# Substitution trials on a minibinder against prefoldin subunit 5

The target was probable prefoldin subunit 5 from Drosophila melanogaster.

Target sequence: MAATPSAPAKSEMIDLTKLSPEQLIQIKQEFEQEITNVQDSLSTLHGCQAKYAGSKEALGTFQPNWENRQILVPLTSSMYVPGRVKDLNRFVIDIGTGYYIEKDLEGSKDYFKRRVEYVQEQIEKIEKIHLQKTRFYNSVMSVLEMKQAAAAKLQSQQQSQPAVTQSS

Starting binder sequence: DYYPLLLELAEKMKRVLANIEPDVKVSEDSVSFILKPPKKGGSTTTLRFVPKSENIFDLYIYPEGGPGLTFEVTKEDLEKLFEKH

A model of the two together, with the target as the first chain:
Amino acid sequence: MAATPSAPAKSEMIDLTKLSPEQLIQIKQEFEQEITNVQDSLSTLHGCQAKYAGSKEALGTFQPNWENRQILVPLTSSMYVPGRVKDLNRFVIDIGTGYYIEKDLEGSKDYFKRRVEYVQEQIEKIEKIHLQKTRFYNSVMSVLEMKQAAAAKLQSQQQSQPAVTQSS
Amino acid sequence: DYYPLLLELAEKMKRVLANIEPDVKVSEDSVSFILKPPKKGGSTTTLRFVPKSENIFDLYIYPEGGPGLTFEVTKEDLEKLFEKH
Repeated sequence: MAATPSAPAKSEMIDLTKLSPEQLIQIKQEFEQEITNVQDSLSTLHGCQAKYAGSKEALGTFQPNWENRQILVPLTSSMYVPGRVKDLNRFVIDIGTGYYIEKDLEGSKDYFKRRVEYVQEQIEKIEKIHLQKTRFYNSVMSVLEMKQAAAAKLQSQQQSQPAVTQSS
Repeated sequence: DYYPLLLELAEKMKRVLANIEPDVKVSEDSVSFILKPPKKGGSTTTLRFVPKSENIFDLYIYPEGGPGLTFEVTKEDLEKLFEKH
């Protein structure tokens, strides 16, 4: 994923009016790509949050009488083997890089709750960046439209007012 | 102790899971199968079998980033699975 550069939107509205239409079009295109990248990041973060929330919810459905029950254990989405649930209060969580932690049911619920909250914080940070970039993009579009309108008006005046001979 | 049993399990399970091409890791005390997700961008799942006797395994299942559970499975039930596939 490409790095997201800082947008200079807040203090640079005056600088935008000094840019040529060609420069504004280039900036517009760059920010369109940056906004798409930010939207993709938000989508990824929402997916992560949904996974953690789903894990927490699944843990909430466990019942004490499931211990030692014979169930069909899914090895894949289509392949099952009979097995016995061995320990309902001992969960192993893969936290990445080959490391695992072991928690009881309540500790596991808390772990995934905290993961949901952490991802929510990241989503909120990215949403602020998305808003800032969108505001800057809209400013660029505004200035570009003004310059295009001004150019069209000047061209129309020149076409409707042939060269004037000065009397003085 | 259990290494020949684990090698046998590795071969049979690898055959049954050939369509997803798992990464297989065999050690002195366990065999692990790292399953690729069915769709790109999904999470891997690890199946780890730890023998407790000639006929009984502890089976650990941990989806990436999710809670892992422990089950007890038997060699006989695994063999029935292998016969179906």

All structures and binding effects were computed rather than measured, and could be mistaken.

## Trial 1: G42W, Y62G, F71I

Once G42W, Y62G and F71I were introduced, the design became a weaker predicted binder. In binder strand 4, glycine gave up Y62's packing against target V92 and Y100. In strand 5, isoleucine kept F71's contacts with target I71, V73 and R84 but exchanged V85 for G83. The new loop tryptophan only grazed target K51. Removing two aromatic rings from the interface was the likely cost, and the starting design remained the current lead.

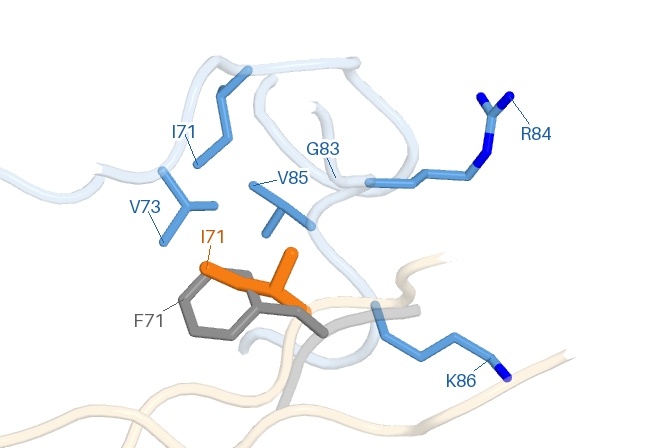
F71I, with the old side chain in gray, the new one in orange, and target I71, V73, G83, R84, V85 and K86 in blue. Only one of the repeated predictions is pictured each time, with dashes for its possible hydrogen bonds; the description keeps to bonds found in a majority of the models.

## Trial 2: T70G

In the T70G variant, predicted recognition of the target was intact. This strand 5 position stopped packing against target K86 but kept its backbone hydrogen bond to it, suggesting that the backbone mattered more here than the side chain. The substitution was not kept.

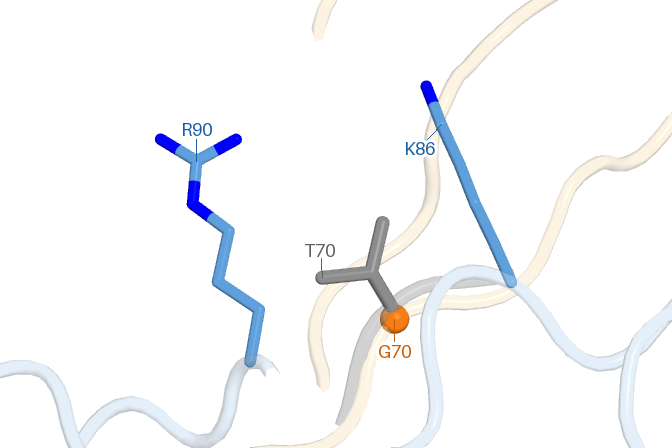
T70G beside target K86 and R90.

## Trial 3: I61Y

As far as binding the target went, I61Y was predicted to be beneficial. The strand 4 isoleucine had only brushed target V73 and P74, whereas tyrosine packed against P74. Aromatic rings stack well on proline, and the longer side chain probably closed a gap. Binder P67, F71 and E72 also gained packing with target F91, G83 and K86, respectively. This variant became the current lead.

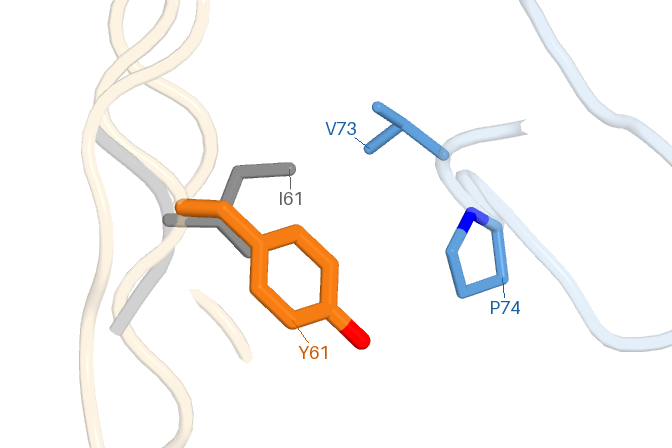
I61Y with target V73 and P74.

## Trial 4: S43W, L69H, T70E

Computed binding after S43W, L69H and T70E was about the same. The loop tryptophan lay against target C48 and K51. In strand 5, histidine lost target F62 but met V85 and hydrogen-bonded to the backbone of D87 and R90, while glutamate added a salt bridge to target R90. The cost of stripping water from these polar groups may have cancelled their new bonds. None of the substitutions was kept.

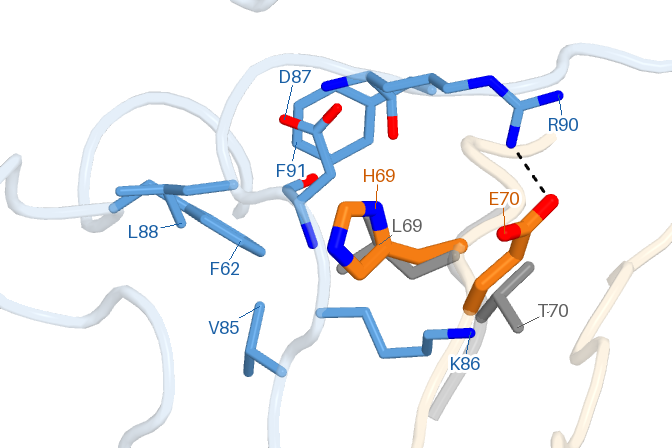
L69H and T70E among target F62, V85, K86, D87, L88, R90 and F91.

## Trial 5: V16A, P38K, F71Y

No effect on affinity was expected from V16A, P38K and F71Y together. Alanine in helix 1 largely withdrew from target M79, and the loop lysine scarcely reached target S77. Tyrosine preserved the ring's contacts with target I71, V73, R84 and V85, losing only G83, as suited a conservative aromatic exchange. The current lead stood.

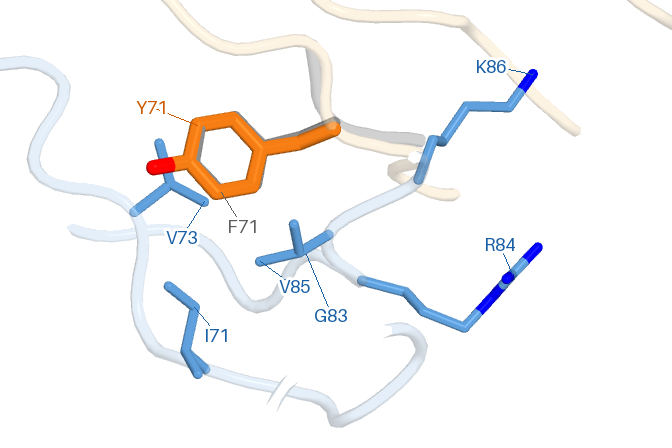
F71Y with target I71, V73, G83, R84 and V85.

## Trial 6: P67M

P67M was evaluated next, and the resulting binder was modelled as looser than the current lead. Methionine in strand 5 touched the same hydrophobic target residues as proline: L59, F91 and F112. It may have added flexibility without filling more of the patch. Elsewhere, binder L78 lost target V81, and target R90 gained both favorable contacts and a like-charged neighbor, binder K52. P67M was dropped.

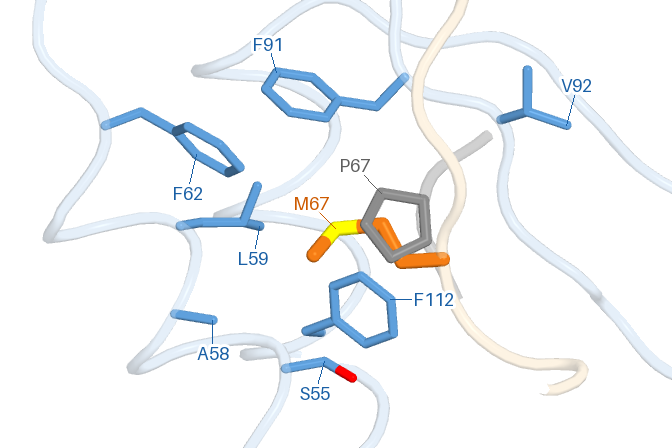
P67M near target S55, A58, L59, F62, F91 and F112.

## Trial 7: Y62W

With Y62W introduced, the design became a weaker binder in the prediction. The strand 4 tyrosine had spanned target V92 and Y100, but tryptophan held only V92, and binder M13 lost target L75. The bulkier ring possibly fitted this surface less well, and Y62 was retained.

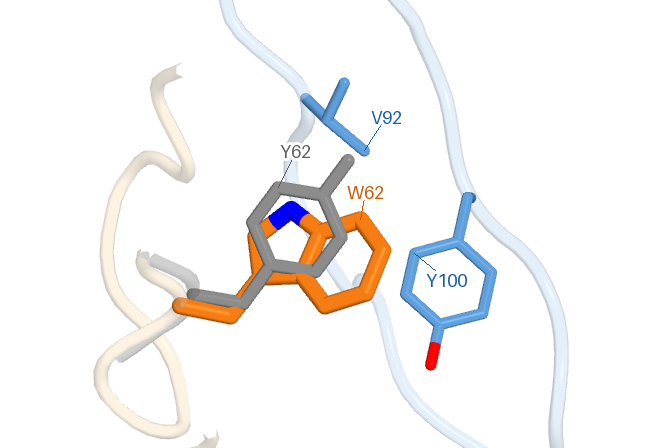
Y62W beside target V92 and Y100.

## Trial 8: G66L, F71Y, D77F

In the G66L, F71Y and D77F variant, modelled recognition was poorer. Binder G66 in strand 5 had lain lightly against target S55, V92, I93, D94 and F112, whereas leucine packed against S55 alone. Tyrosine kept most of F71's contacts, and phenylalanine in helix 2 added target Q70 to P82. Binder Y61 lost target P74 and binder L78 lost target V81, so the added bulk may have shifted the fit. Nothing was carried forward.

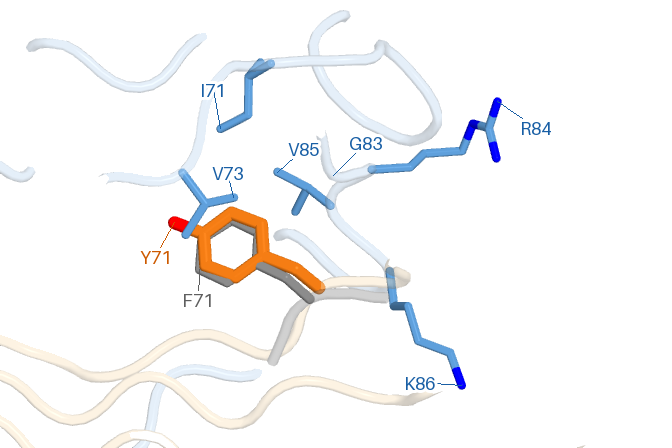
F71Y against target I71, V73, R84 and V85.

## Trial 9: P67I, L69Q, L81F

For predicted binding, the combination of P67I, L69Q and L81F was detrimental. Isoleucine added target S55, and phenylalanine in helix 2 reached beyond target M79 to L75 and Y80. Glutamine, however, lost target L88 and put a polar amide against F62 and F91, a plausible penalty. The salt bridge from binder E72 to target R84 also disappeared. The current lead was unchanged.

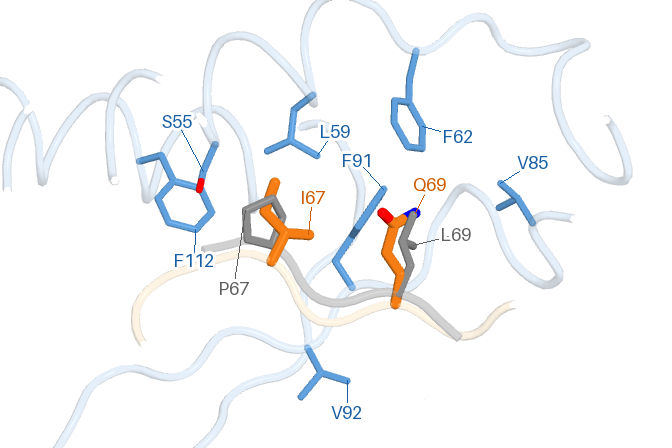
P67I and L69Q with target S55, L59, F62, V85, F91 and F112.

## Trial 10: Y62F, G65Y, D77Q

Predicted binding after Y62F, G65Y and D77Q was essentially the same. Phenylalanine kept target V92 but not Y100, and glutamine stayed on target P82. The loop tyrosine traded glycine's backbone bond with target D94 for one with S55, and packed against target C48, K51 and Y52. Gains and losses may have balanced, and the set was not adopted.

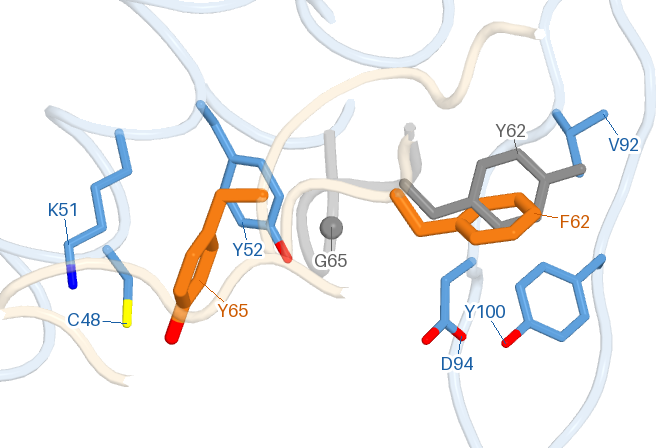
G65Y and Y62F with target C48, K51, Y52, V92, D94 and Y100.

## Trial 11: I20L, P67I, L69Q

The expected effect of I20L, P67I and L69Q on affinity was detrimental. Leucine in helix 1 firmed up a faint contact with target T76, and isoleucine again reached target S55. Glutamine, though, only skimmed the hydrophobic surface where L69 had engaged target F62, L88 and F91. As in trial 9, binder E72 lost its salt bridge and binder L17 left target M79. The shared P67I and L69Q pair was the likely liability, and the variant was discarded.

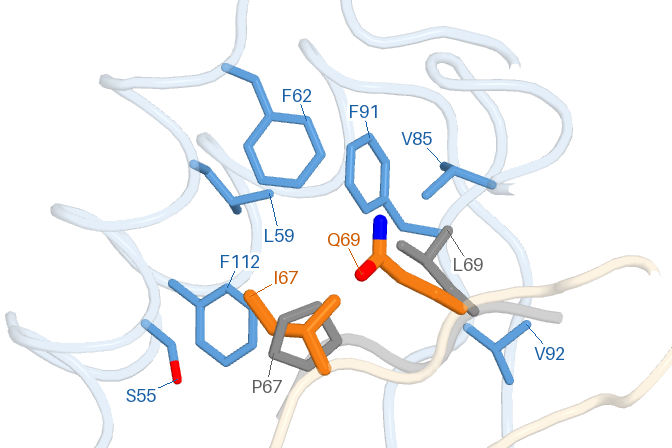
P67I and L69Q near target L59, F62, V85, F91 and F112.

## Trial 12: I20V, Y61I, L69Q

Evaluating I20V, Y61I and L69Q gave a looser predicted binder than the current lead. Valine settled against target T76, but isoleucine surrendered the packing on target P74, and glutamine retained only target F62. Every variant containing L69Q had fared worse, although here the reversal of I61Y could also account for the result. The current lead stayed.

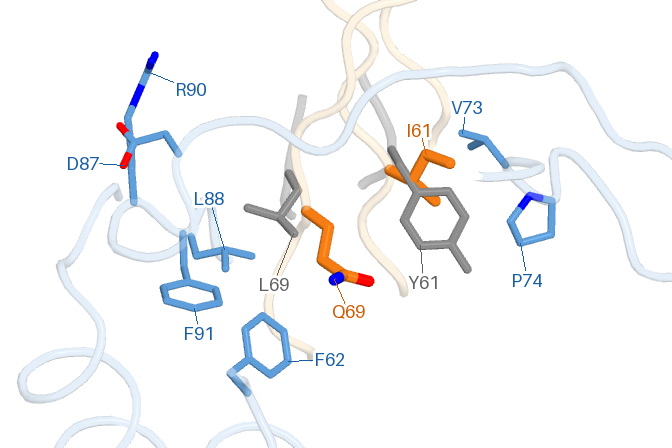
L69Q and Y61I with target F62, V73, P74, L88 and F91.

## Trial 13: Y62W, D77N, L81F

Once Y62W, D77N and L81F were in place, the binder was computed to be weaker. Tryptophan this time contacted target V92, D94 and Y100, asparagine kept target P82, and phenylalanine again added target L75 and Y80. These contacts did not explain the decline, though binder L17 and L78 lost their packing. Y62W had already been unfavorable alone, perhaps for reasons beyond losing target Y100. The set was dropped.

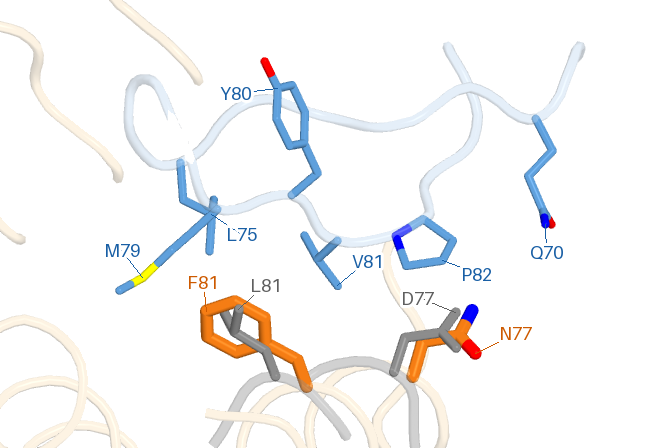
L81F and D77N with target Q70, L75, M79, Y80, V81 and P82.

## Trial 14: P4K, E54D, Y61I

In the P4K, E54D and Y61I variant, predicted recognition was poorer. Binder positions 4, in helix 1, and 54, in a loop, had no lasting target contact before or after. The likeliest cause was therefore the loss of the tyrosine on target P74, mirroring trial 3. The current lead was retained.

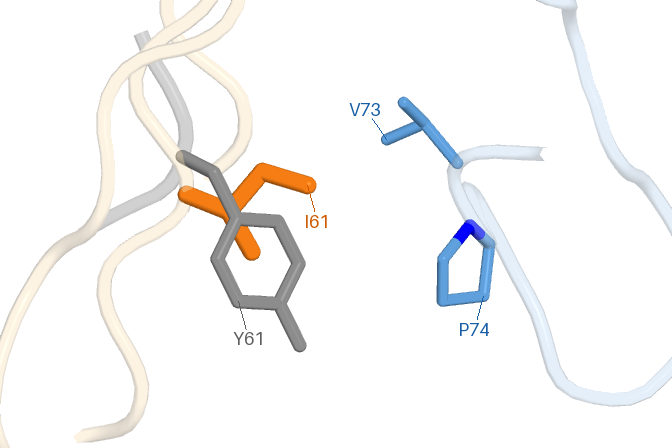
Y61I beside target V73 and P74.

## Trial 15: Y60K, P63K, P67F

As far as modelled binding went, Y60K, P63K and P67F were beneficial. Neither lysine in strand 4 made a stable target contact, nor had the residues they replaced. Phenylalanine kept target L59, F91 and F112 and extended to S55 and A58 on the target helix. Its broad, rigid ring plausibly filled this patch better than methionine or isoleucine had, though it was not tested alone.

The backbones of binder G65 and G66 gained hydrogen bonds to target D94, while binder Y61 loosened from target P74. All three substitutions entered the current lead.

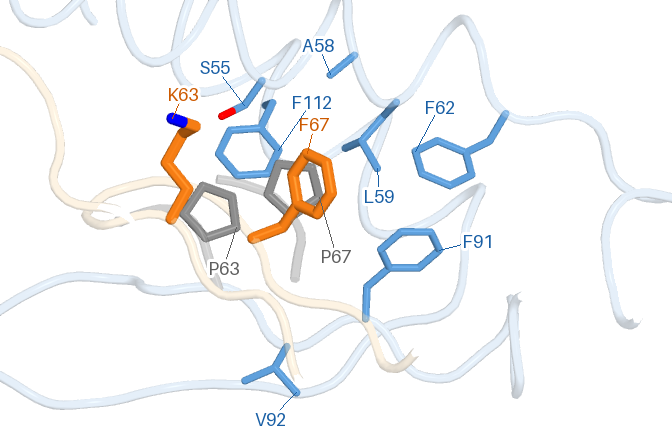
P67F and P63K with target S55, A58, L59, F62, F91 and F112.

## Trial 16: G68Y, L69H, F71I

Binding after G68Y, L69H and F71I, all in strand 5, was predicted to be weaker. Tyrosine preserved the backbone bond to target V92 and added packing on V92 and Y100. Histidine and isoleucine both lost target V85, however, and the salt bridge from binder D58 to target K86 broke. Thinner hydrophobic coverage probably outweighed the gain, and none was kept.

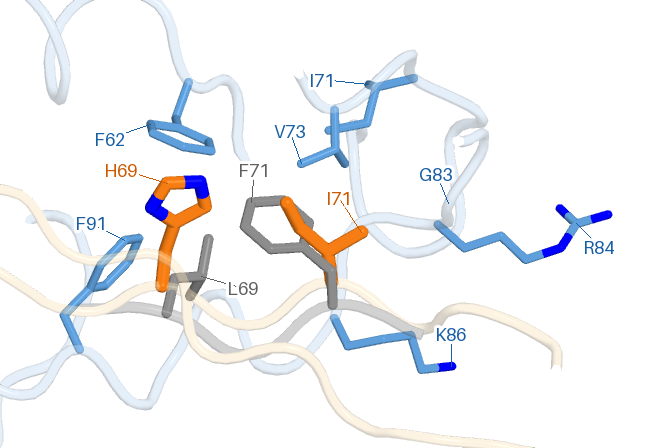
F71I and L69H among target F62, I71, V73, G83, R84 and F91.

## Trial 17: S43D, Y61I, F71Y

The computed effect of S43D, Y61I and F71Y on affinity was beneficial. The loop serine had hardly reached target K51, whereas aspartate packed against it and formed a salt bridge. Binder Y71 matched the contacts of F71. Y61I may have cost little this time because the tyrosine was already only grazing target P74. The new charge pair was the most plausible gain, although no variant isolated it. This design became the current lead.

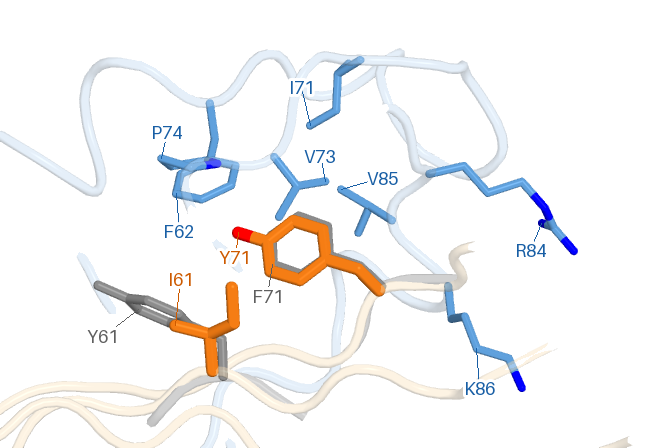
F71Y and Y61I with target I71, V73, P74, R84 and V85.

## Trial 18: V16Y

V16Y was evaluated, and the resulting binder was predicted to be about as tight as the current lead. Tyrosine in helix 1 rested on target M79 as valine had, and its larger ring found no new partner. V16 was retained.

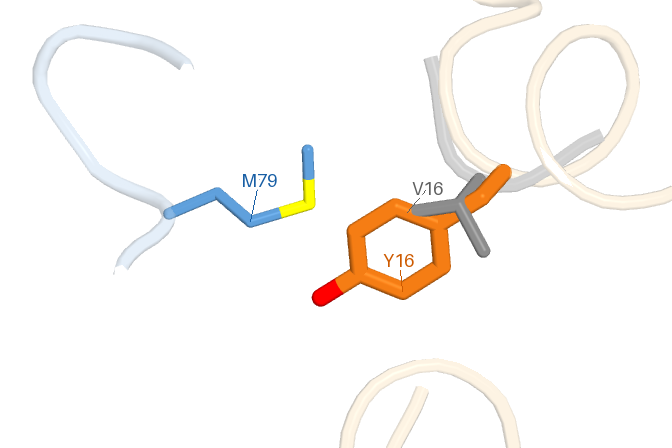
V16Y beside target M79.

## Final design and the target's preferences

The best design came from trial 17 and carried S43D, Y60K, P63K, P67F and F71Y, with position 61 back at isoleucine. Its predicted binding was far better than that of the start, and its interface was modelled with confidence.

Final binder sequence: DYYPLLLELAEKMKRVLANIEPDVKVSEDSVSFILKPPKKGGDTTTLRFVPKSENIFDLKIYKEGGFGLTYEVTKEDLEKLFEKH

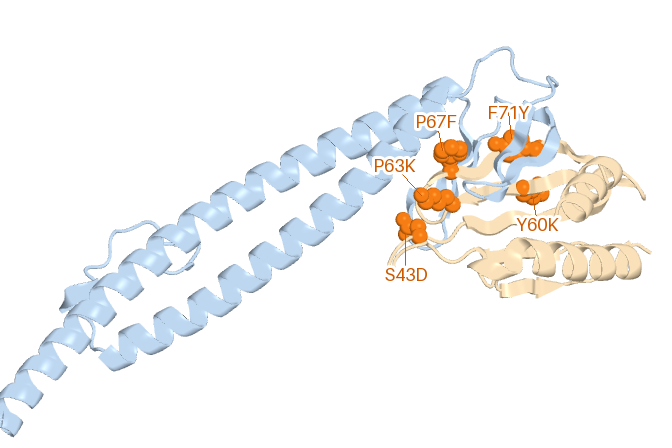
The final complex, with the target in pale blue, the binder in pale orange, and side chains that differ from the start as orange spheres.

The predictions favored an interface built on binder strand 5, where G66, G68, T70 and E72 made backbone hydrogen bonds to target D94, V92, K86 and R84, respectively. Between them, the preferred side chains were phenylalanine at 67 for the patch around target L59, F91 and F112, leucine at 69 against target F62 and F91, and phenylalanine or tyrosine at 71 reaching target V85.

Around this core, the predictions favored acidic residues facing the target's positive charges: binder D43, D58 and E72 paired with target K51, K86 and R84. Aliphatic binder residues at 16, 17, 20, 47, 78 and 81 covered target L75, T76, M79 and V81. Tyrosine at binder position 61 appeared useful as long as it packed against target P74.

The predictions disfavored P67M and Y62W individually. Y62G, P67I, L69Q, F71I and L81F appeared only in combinations that fared worse, so the case against each was less certain. Extra peripheral contacts from bulky residues generally brought no predicted gain.